Target, the RnfG subunit of the Na+-translocating ferredoxin:NAD+ oxidoreductase RNF from Polynucleobacter: MTLSLTLMGGVNPCVIAKTYLSVEEAKQVIFPGKYFSRVKFDISEEIRRELKKISGIHHPLSKSQFWLANDGTWFIVDEVVGKHEMITYAVGINHLGKITEVQILEYNETYGHQIREVSWRNQFIEKDSRHQIRLNHDIANISGATLSCKHVTDGIRRLMALHSLLLRKLKSHDAV

Starting binder, a 68-residue minibinder: NEEEEEEELEEEEEEEEGGDAGALKRLLRRFERFQRNAPKYSPKVREYKLEYFREELEDILERIRRKQ

Computed backbone of the complex, before any changes:
Amino acid sequence: MTLSLTLMGGVNPCVIAKTYLSVEEAKQVIFPGKYFSRVKFDISEEIRRELKKISGIHHPLSKSQFWLANDGTWFIVDEVVGKHEMITYAVGINHLGKITEVQILEYNETYGHQIREVSWRNQFIEKDSRHQIRLNHDIANISGATLSCKHVTDGIRRLMALHSLLLRKLKSHDAV
Amino acid sequence: NEEEEEEELEEEEEEEEGGDAGALKRLLRRFERFQRNAPKYSPKVREYKLEYFREELEDILERIRRKQ
């Protein structure tokens, strides 16, 4: 499902942000009736190196938001470099470690808006950390959006690896 | 543009050959492309790409030092 947002805040004649969903809107739309708590945790250097090896992404996860429900569902908001701008996206992961949702929350590139289409995002649904999650292998590209497709795919692969290595061991009572 | 996208994809798929000297040569080439495209990047993207270069250079230099 693709959701559009009206402008947030006052209009700036030089810049209009292309934010499609706020984090709170995404949680309510995607997981109606679930109660999430924000979770903070440290990532060991060993895990950080493994995530970098798996995903190819060097920038940190320190700005990402990790939300956990009592039923073991994770809702994660993350960002990746697209081409010239950051892409903000969200992933839902159930208690079995399977992707249940992918959403693009903010996209500011001139081209490649097609990554918001359900047909592309659905390719991730039901995948887990054992799947490749790689562009042009188990995830089809969109012509004209290759860097964005690749980097979002890499980001999702990073999150699934993080889930397998760390998040699945955390309990909702560890949330702060 | 399509040429920029193709160049970045090629860099991401480059093989790790040539030992430390090869790694430095590839890193320099990637940095030169980064400089050409720097005006197009948002400040946050520019910061993240610079951190990539810092980390990679440090890794290569540390490998060289350990071989001493």

The target's site includes a helical patch around Leu147 and Lys150, a strand-and-loop stretch from Glu79 to Met86, and the His58 loop with nearby Lys52. The binder's first helix meets the helical patch, and its third runs across the other two regions. Every structure and binding outcome here is computed rather than measured.

Each candidate carries mutations in the binder and is compared with the parent sequence, the best design so far.

## Candidate 1

Is Glu55→Leu expected to enhance or reduce affinity? Neither. This third-helix position trades a salt bridge with target Lys52 for packing against target His58, and the two seem to be worth about the same. The parent stays.

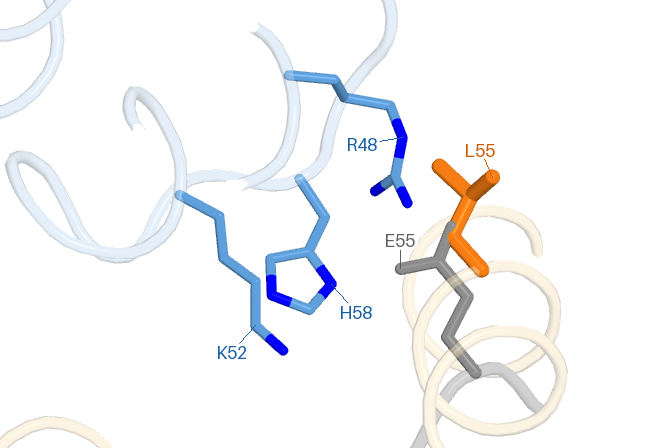
Glu55→Leu near target Arg48, Lys52 and His58, with the old side chain gray, the new one orange and the target's residues blue. Only one of the repeated predictions is pictured each time, with dashes for its possible hydrogen bonds; the text counts only contacts that most of the models share.

## Candidate 2

Does Tyr52→Pro bring any binding benefit? None; it is predicted to be a severe liability. The tyrosine lies against target His58, whereas the proline variant cannot be placed reliably on the target. Proline lacks a backbone NH and probably disrupts the third helix.

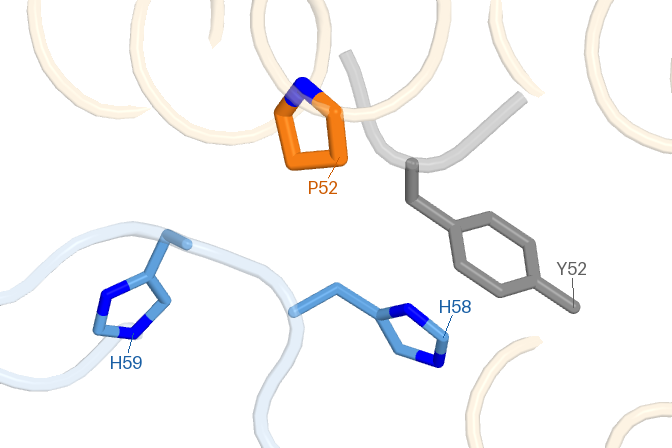
Tyr52→Pro beside target His58 and His59.

## Candidate 3

Does Gly22→Glu with Glu55→Leu move binding up, down or not at all? Up, in the prediction. Leu55 again swaps the salt bridge for contact with target His58, and binder Glu47 gains a salt bridge to target Lys63.

Since Leu55 alone was neutral, the difference points to Glu22, although position 22 makes no lasting target contact. Replacing flexible glycine may steady the second helix. Both mutations enter the parent sequence.

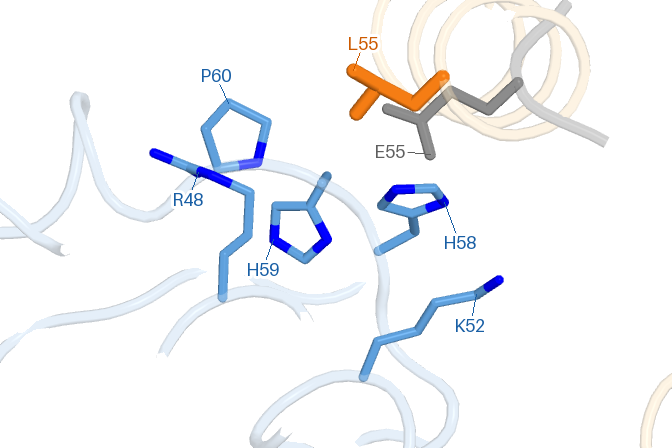
Glu55→Leu among target Arg48, Lys52, His58, His59 and Pro60.

## Candidate 4

What is the net effect of Tyr48→Ala? A predicted loss in binding. From the third helix, tyrosine hydrogen-bonds to target His59 and rests on His59, Val81 and Met86. Alanine loses the bond and the Val81 contact, suggesting that this spot needs a larger side chain.

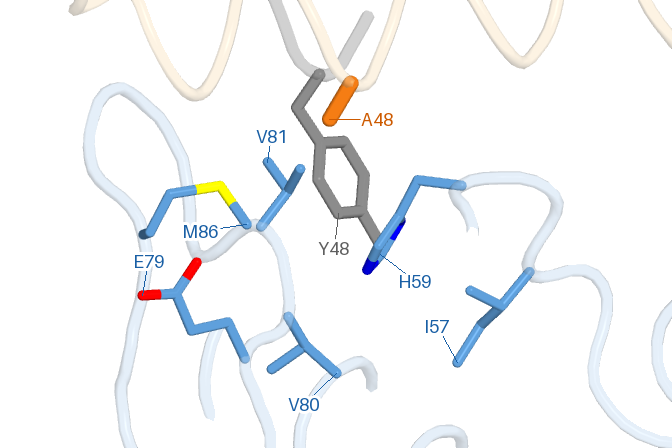
Tyr48→Ala facing target His59, Glu79, Val81 and Met86.

## Candidate 5

Is Tyr48→Ala with Glu51→Gln a better, worse or equivalent binder? Worse, as modelled. Gln51 settles against target Pro60, which the glutamate only grazed, but Ala48 now reaches just Met86. The added contact apparently cannot make up for the missing ring.

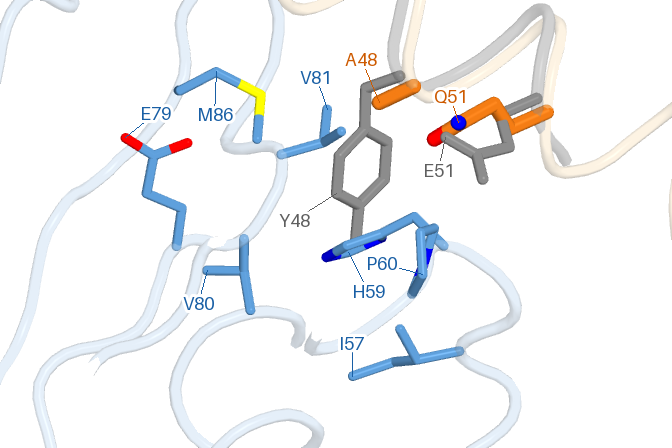
Tyr48→Ala and Glu51→Gln near target His59, Pro60, Val81 and Met86.

## Candidate 6

Is Glu12→Phe with Leu28→Ile expected to enhance or reduce affinity? It is expected to reduce it sharply. Glu12, in the first helix, forms a salt bridge with target Lys150 and a hydrogen bond with His151. Phenylalanine can do neither and lies against target Gly56 instead.

Position 28 stays off the interface. The lost polar contacts are a plausible cause, but an effect of Ile28 on the fold cannot be excluded.

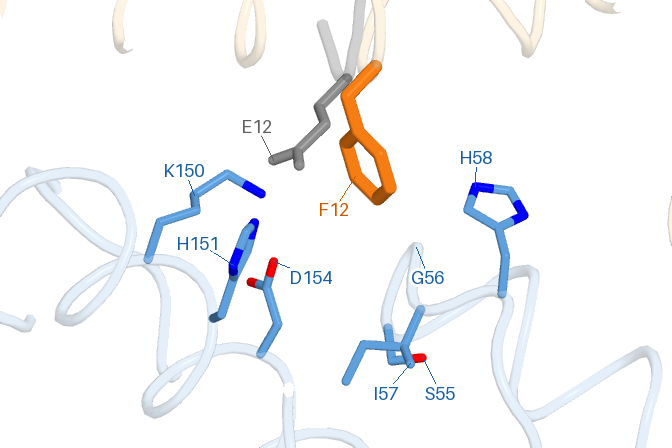
Glu12→Phe with target Gly56, Lys150, His151 and Asp154.

## Candidate 7

Is there any binding benefit from Glu7→Leu? No, it is a predicted liability. Neither side chain holds a target contact, yet binder Asn1 loses its backbone hydrogen bond to target Lys83, and binder Glu4 lets go of target His84. The mutation may shift the start of the first helix.

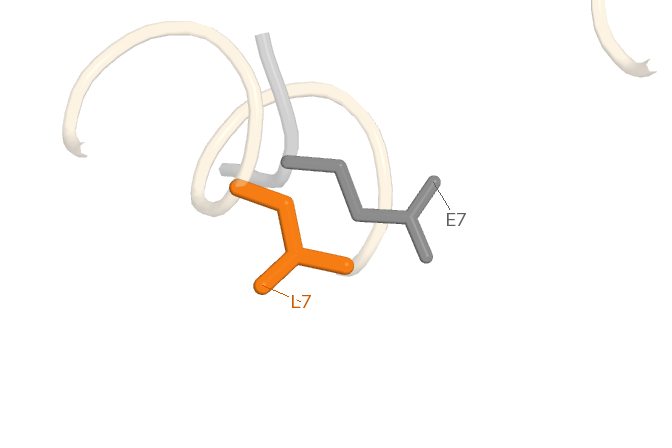
Glu7→Leu, with no target residue close enough to draw.

## Candidate 8

Up, down or flat: how does Asn1→Leu with Arg66→Phe affect binding? Predicted binding is flat. The binder's first residue gives up its hydrogen bonds to target Lys83 and merely brushes it. Phe66 removes a positive charge near target Arg49 without forming a stable contact. These effects may cancel, or both may be minor, and the parent stays.

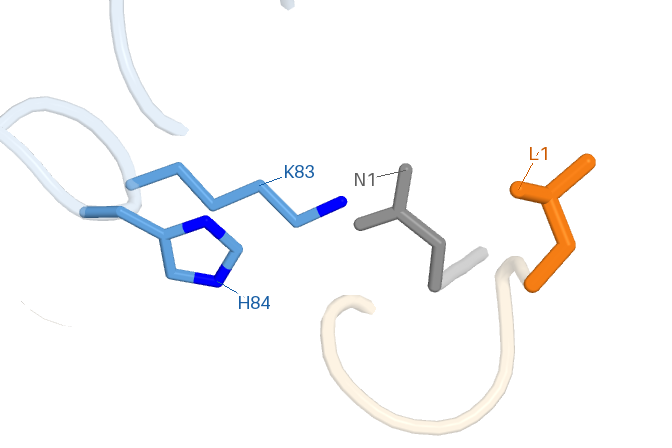
Asn1→Leu beside target Lys83 and His84.

## Candidate 9

What is the net effect of Glu47→Ser with Tyr52→Arg? A computed loss in binding. Ser47 drops the salt bridge to target Lys63. Arg52 keeps contact with target His58 and adds a hydrogen bond, but binder Glu56 and Asp59 lose theirs to that histidine. Glu56 also parts from target Lys52. Arginine may disturb this acidic cluster, though either mutation could be responsible.

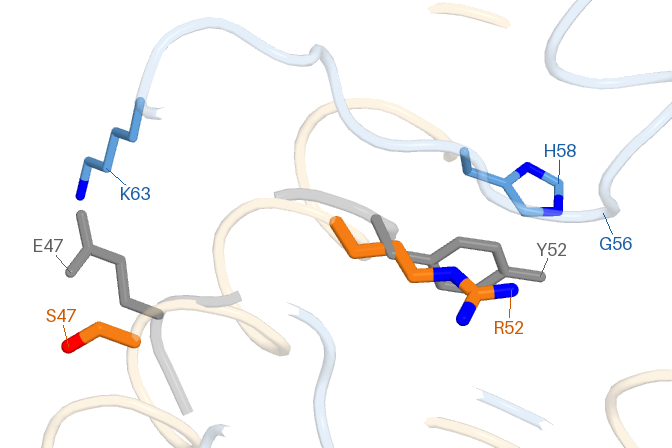
Tyr52→Arg and Glu47→Ser near target Gly56, His58 and Lys63.

## Candidate 10

Is Ala21→Glu with Leu55→Trp better, worse or equivalent? Equivalent in predicted binding. Position 21 remains clear of the target. Tryptophan leans on target Arg48 and Pro60 in place of His58, so position 55 appears to accept quite different side chains. Neither mutation is kept.

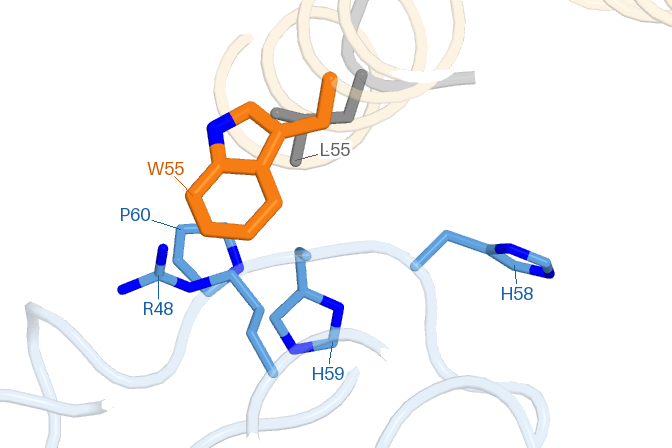
Leu55→Trp among target Arg48, His58, His59 and Pro60.

## Candidate 11

Is Asp20→Pro expected to enhance or reduce affinity? It is expected to enhance it. Neither residue engages the target. Elsewhere, binder Glu4 gains packing on target Lys83 while binder Glu47 loses its salt bridge, which does not clearly explain the gain.

Position 20 sits at the start of the second helix, where proline fits well and may stiffen the backbone. Pro20 joins the parent sequence.

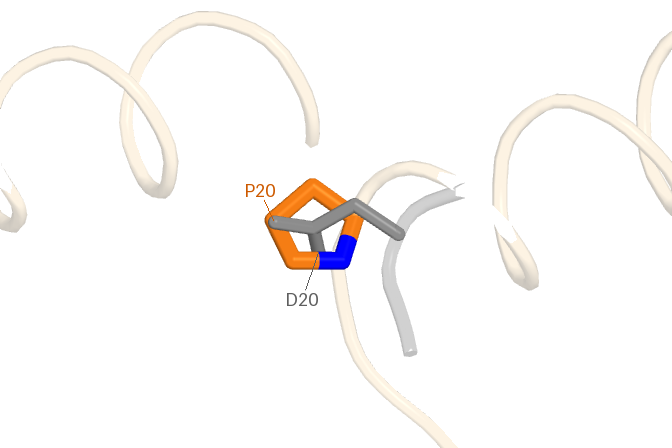
Asp20→Pro, with no target residue near enough to show.

## Candidate 12

Does Glu12→Gln with Val45→Ala offer any binding benefit? None; the pair is a predicted liability. Gln12 hydrogen-bonds to target Lys150 and His151 but lacks the charge for a salt bridge. In the third helix, Ala45 keeps valine's contacts with target Val81, Glu85 and Met86 but loses His84. Binder Ser42 also loses a hydrogen bond to that histidine's backbone. Either mutation could account for the decline.

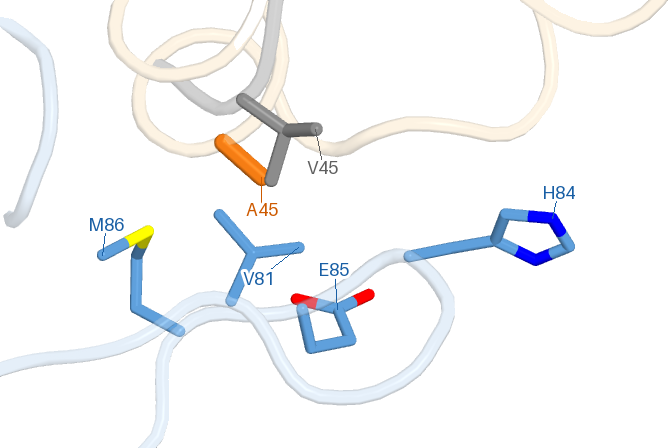
Val45→Ala against target Val81, His84, Glu85 and Met86.

## Candidate 13

Does Lys40→Asp with Lys49→His send binding up, down or nowhere? Down, by prediction. Asp40, at the end of the second helix, still touches target His84, while His49 loses a glancing contact with target Val81. Binder Asn1 and Glu4 lose their hydrogen bonds to target Lys83 and His84, though binder Glu5 gains a salt bridge with Lys83. Making an acidic binder still more negative may unsettle it, but the mutations cannot be judged separately.

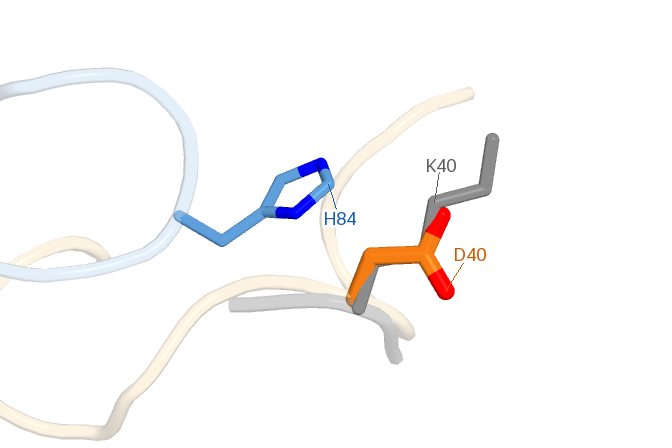
Lys40→Asp next to target His84.

## Candidate 14

What is the net effect of Glu56→Asp? A modelled loss in binding. Both third-helix residues form a salt bridge with target Lys52, and both hydrogen-bond to and rest against target His58, so the contacts do not explain it. Aspartate's shorter reach or weaker helix preference might.

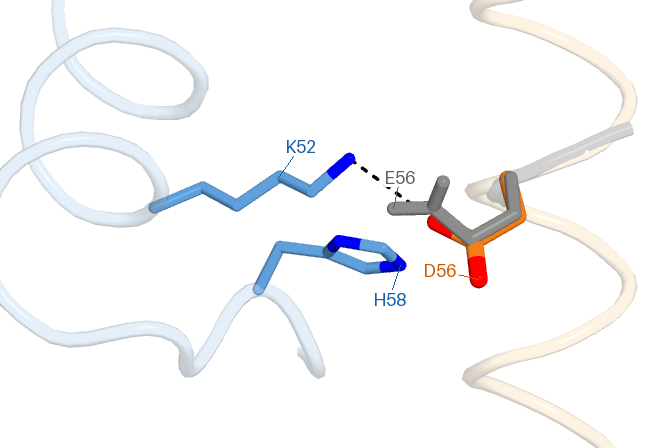
Glu56→Asp with target Lys52 and His58.

## Candidate 15

Is Tyr52→Lys a better, worse or equivalent binder? It is predicted to be much worse. Lysine scarcely reaches target His58, where the tyrosine ring rested, and binder Glu56 and Asp59 both lose their salt bridges to target Lys52. As with arginine, a positive charge here may compete for those acidic side chains.

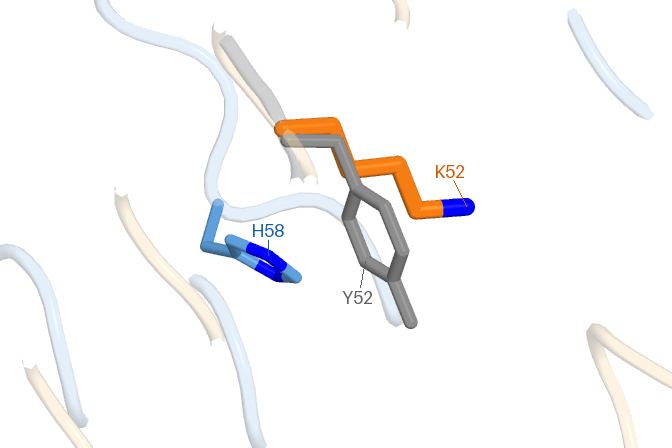
Tyr52→Lys beside target His58.

## Candidate 16

Is Leu9→Tyr with Glu12→Leu expected to enhance or reduce affinity? It is expected to reduce it. In the first helix, Tyr9 keeps leucine's contacts with target Thr146 and Lys150 but loses Leu147. Leu12 touches target Lys150 and His151 without the salt bridge or hydrogen bond. Poorer nonpolar fit and lost charge pairing could both contribute.

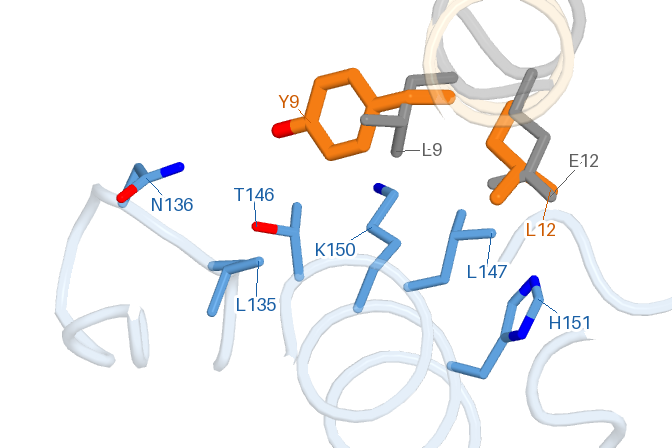
Leu9→Tyr and Glu12→Leu near target Thr146, Leu147, Lys150 and His151.

## The resulting design

Candidate 11 is the best overall. It carries Asp20→Pro, Gly22→Glu and Glu55→Leu, and is predicted to bind far better than the start, with a confidently modelled interface.

Its sequence: NEEEEEEELEEEEEEEEGGPAEALKRLLRRFERFQRNAPKYSPKVREYKLEYFRLELEDILERIRRKQ

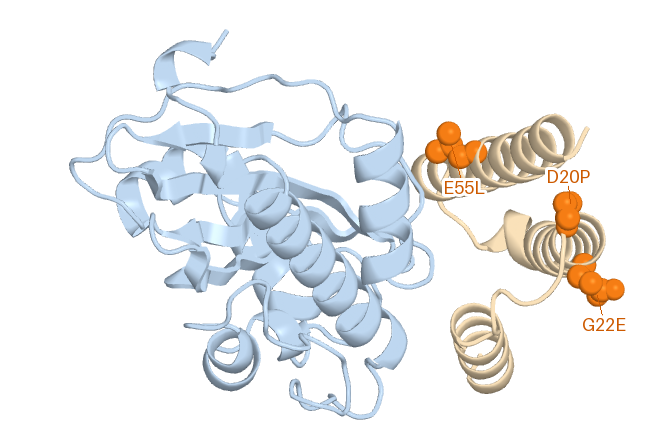
The final complex, with the target pale blue, the binder pale orange and the side chains that differ from the start as orange spheres.

## What this target wants

The predictions favor three features on the binder's third helix. Tyr48 spans target His59, Val81 and Met86, and Tyr52 rests on target His58. Glu56, preferred over aspartate, joins Asp59 in pairing with target Lys52. Position 55 is tolerant of several side chains.

They also favor keeping Leu9 on target Leu147, acidic Glu12 at target Lys150 and His151, and Val45 against the target's His84 loop, although these were only changed alongside other mutations. Away from the interface, they favor Pro20 and Glu22, probably for a steadier second helix.

The changes to avoid, by the same predictions, are proline or a positive charge at binder position 52, alanine at 48, leucine at 7 and, less certainly, an uncharged residue at 12.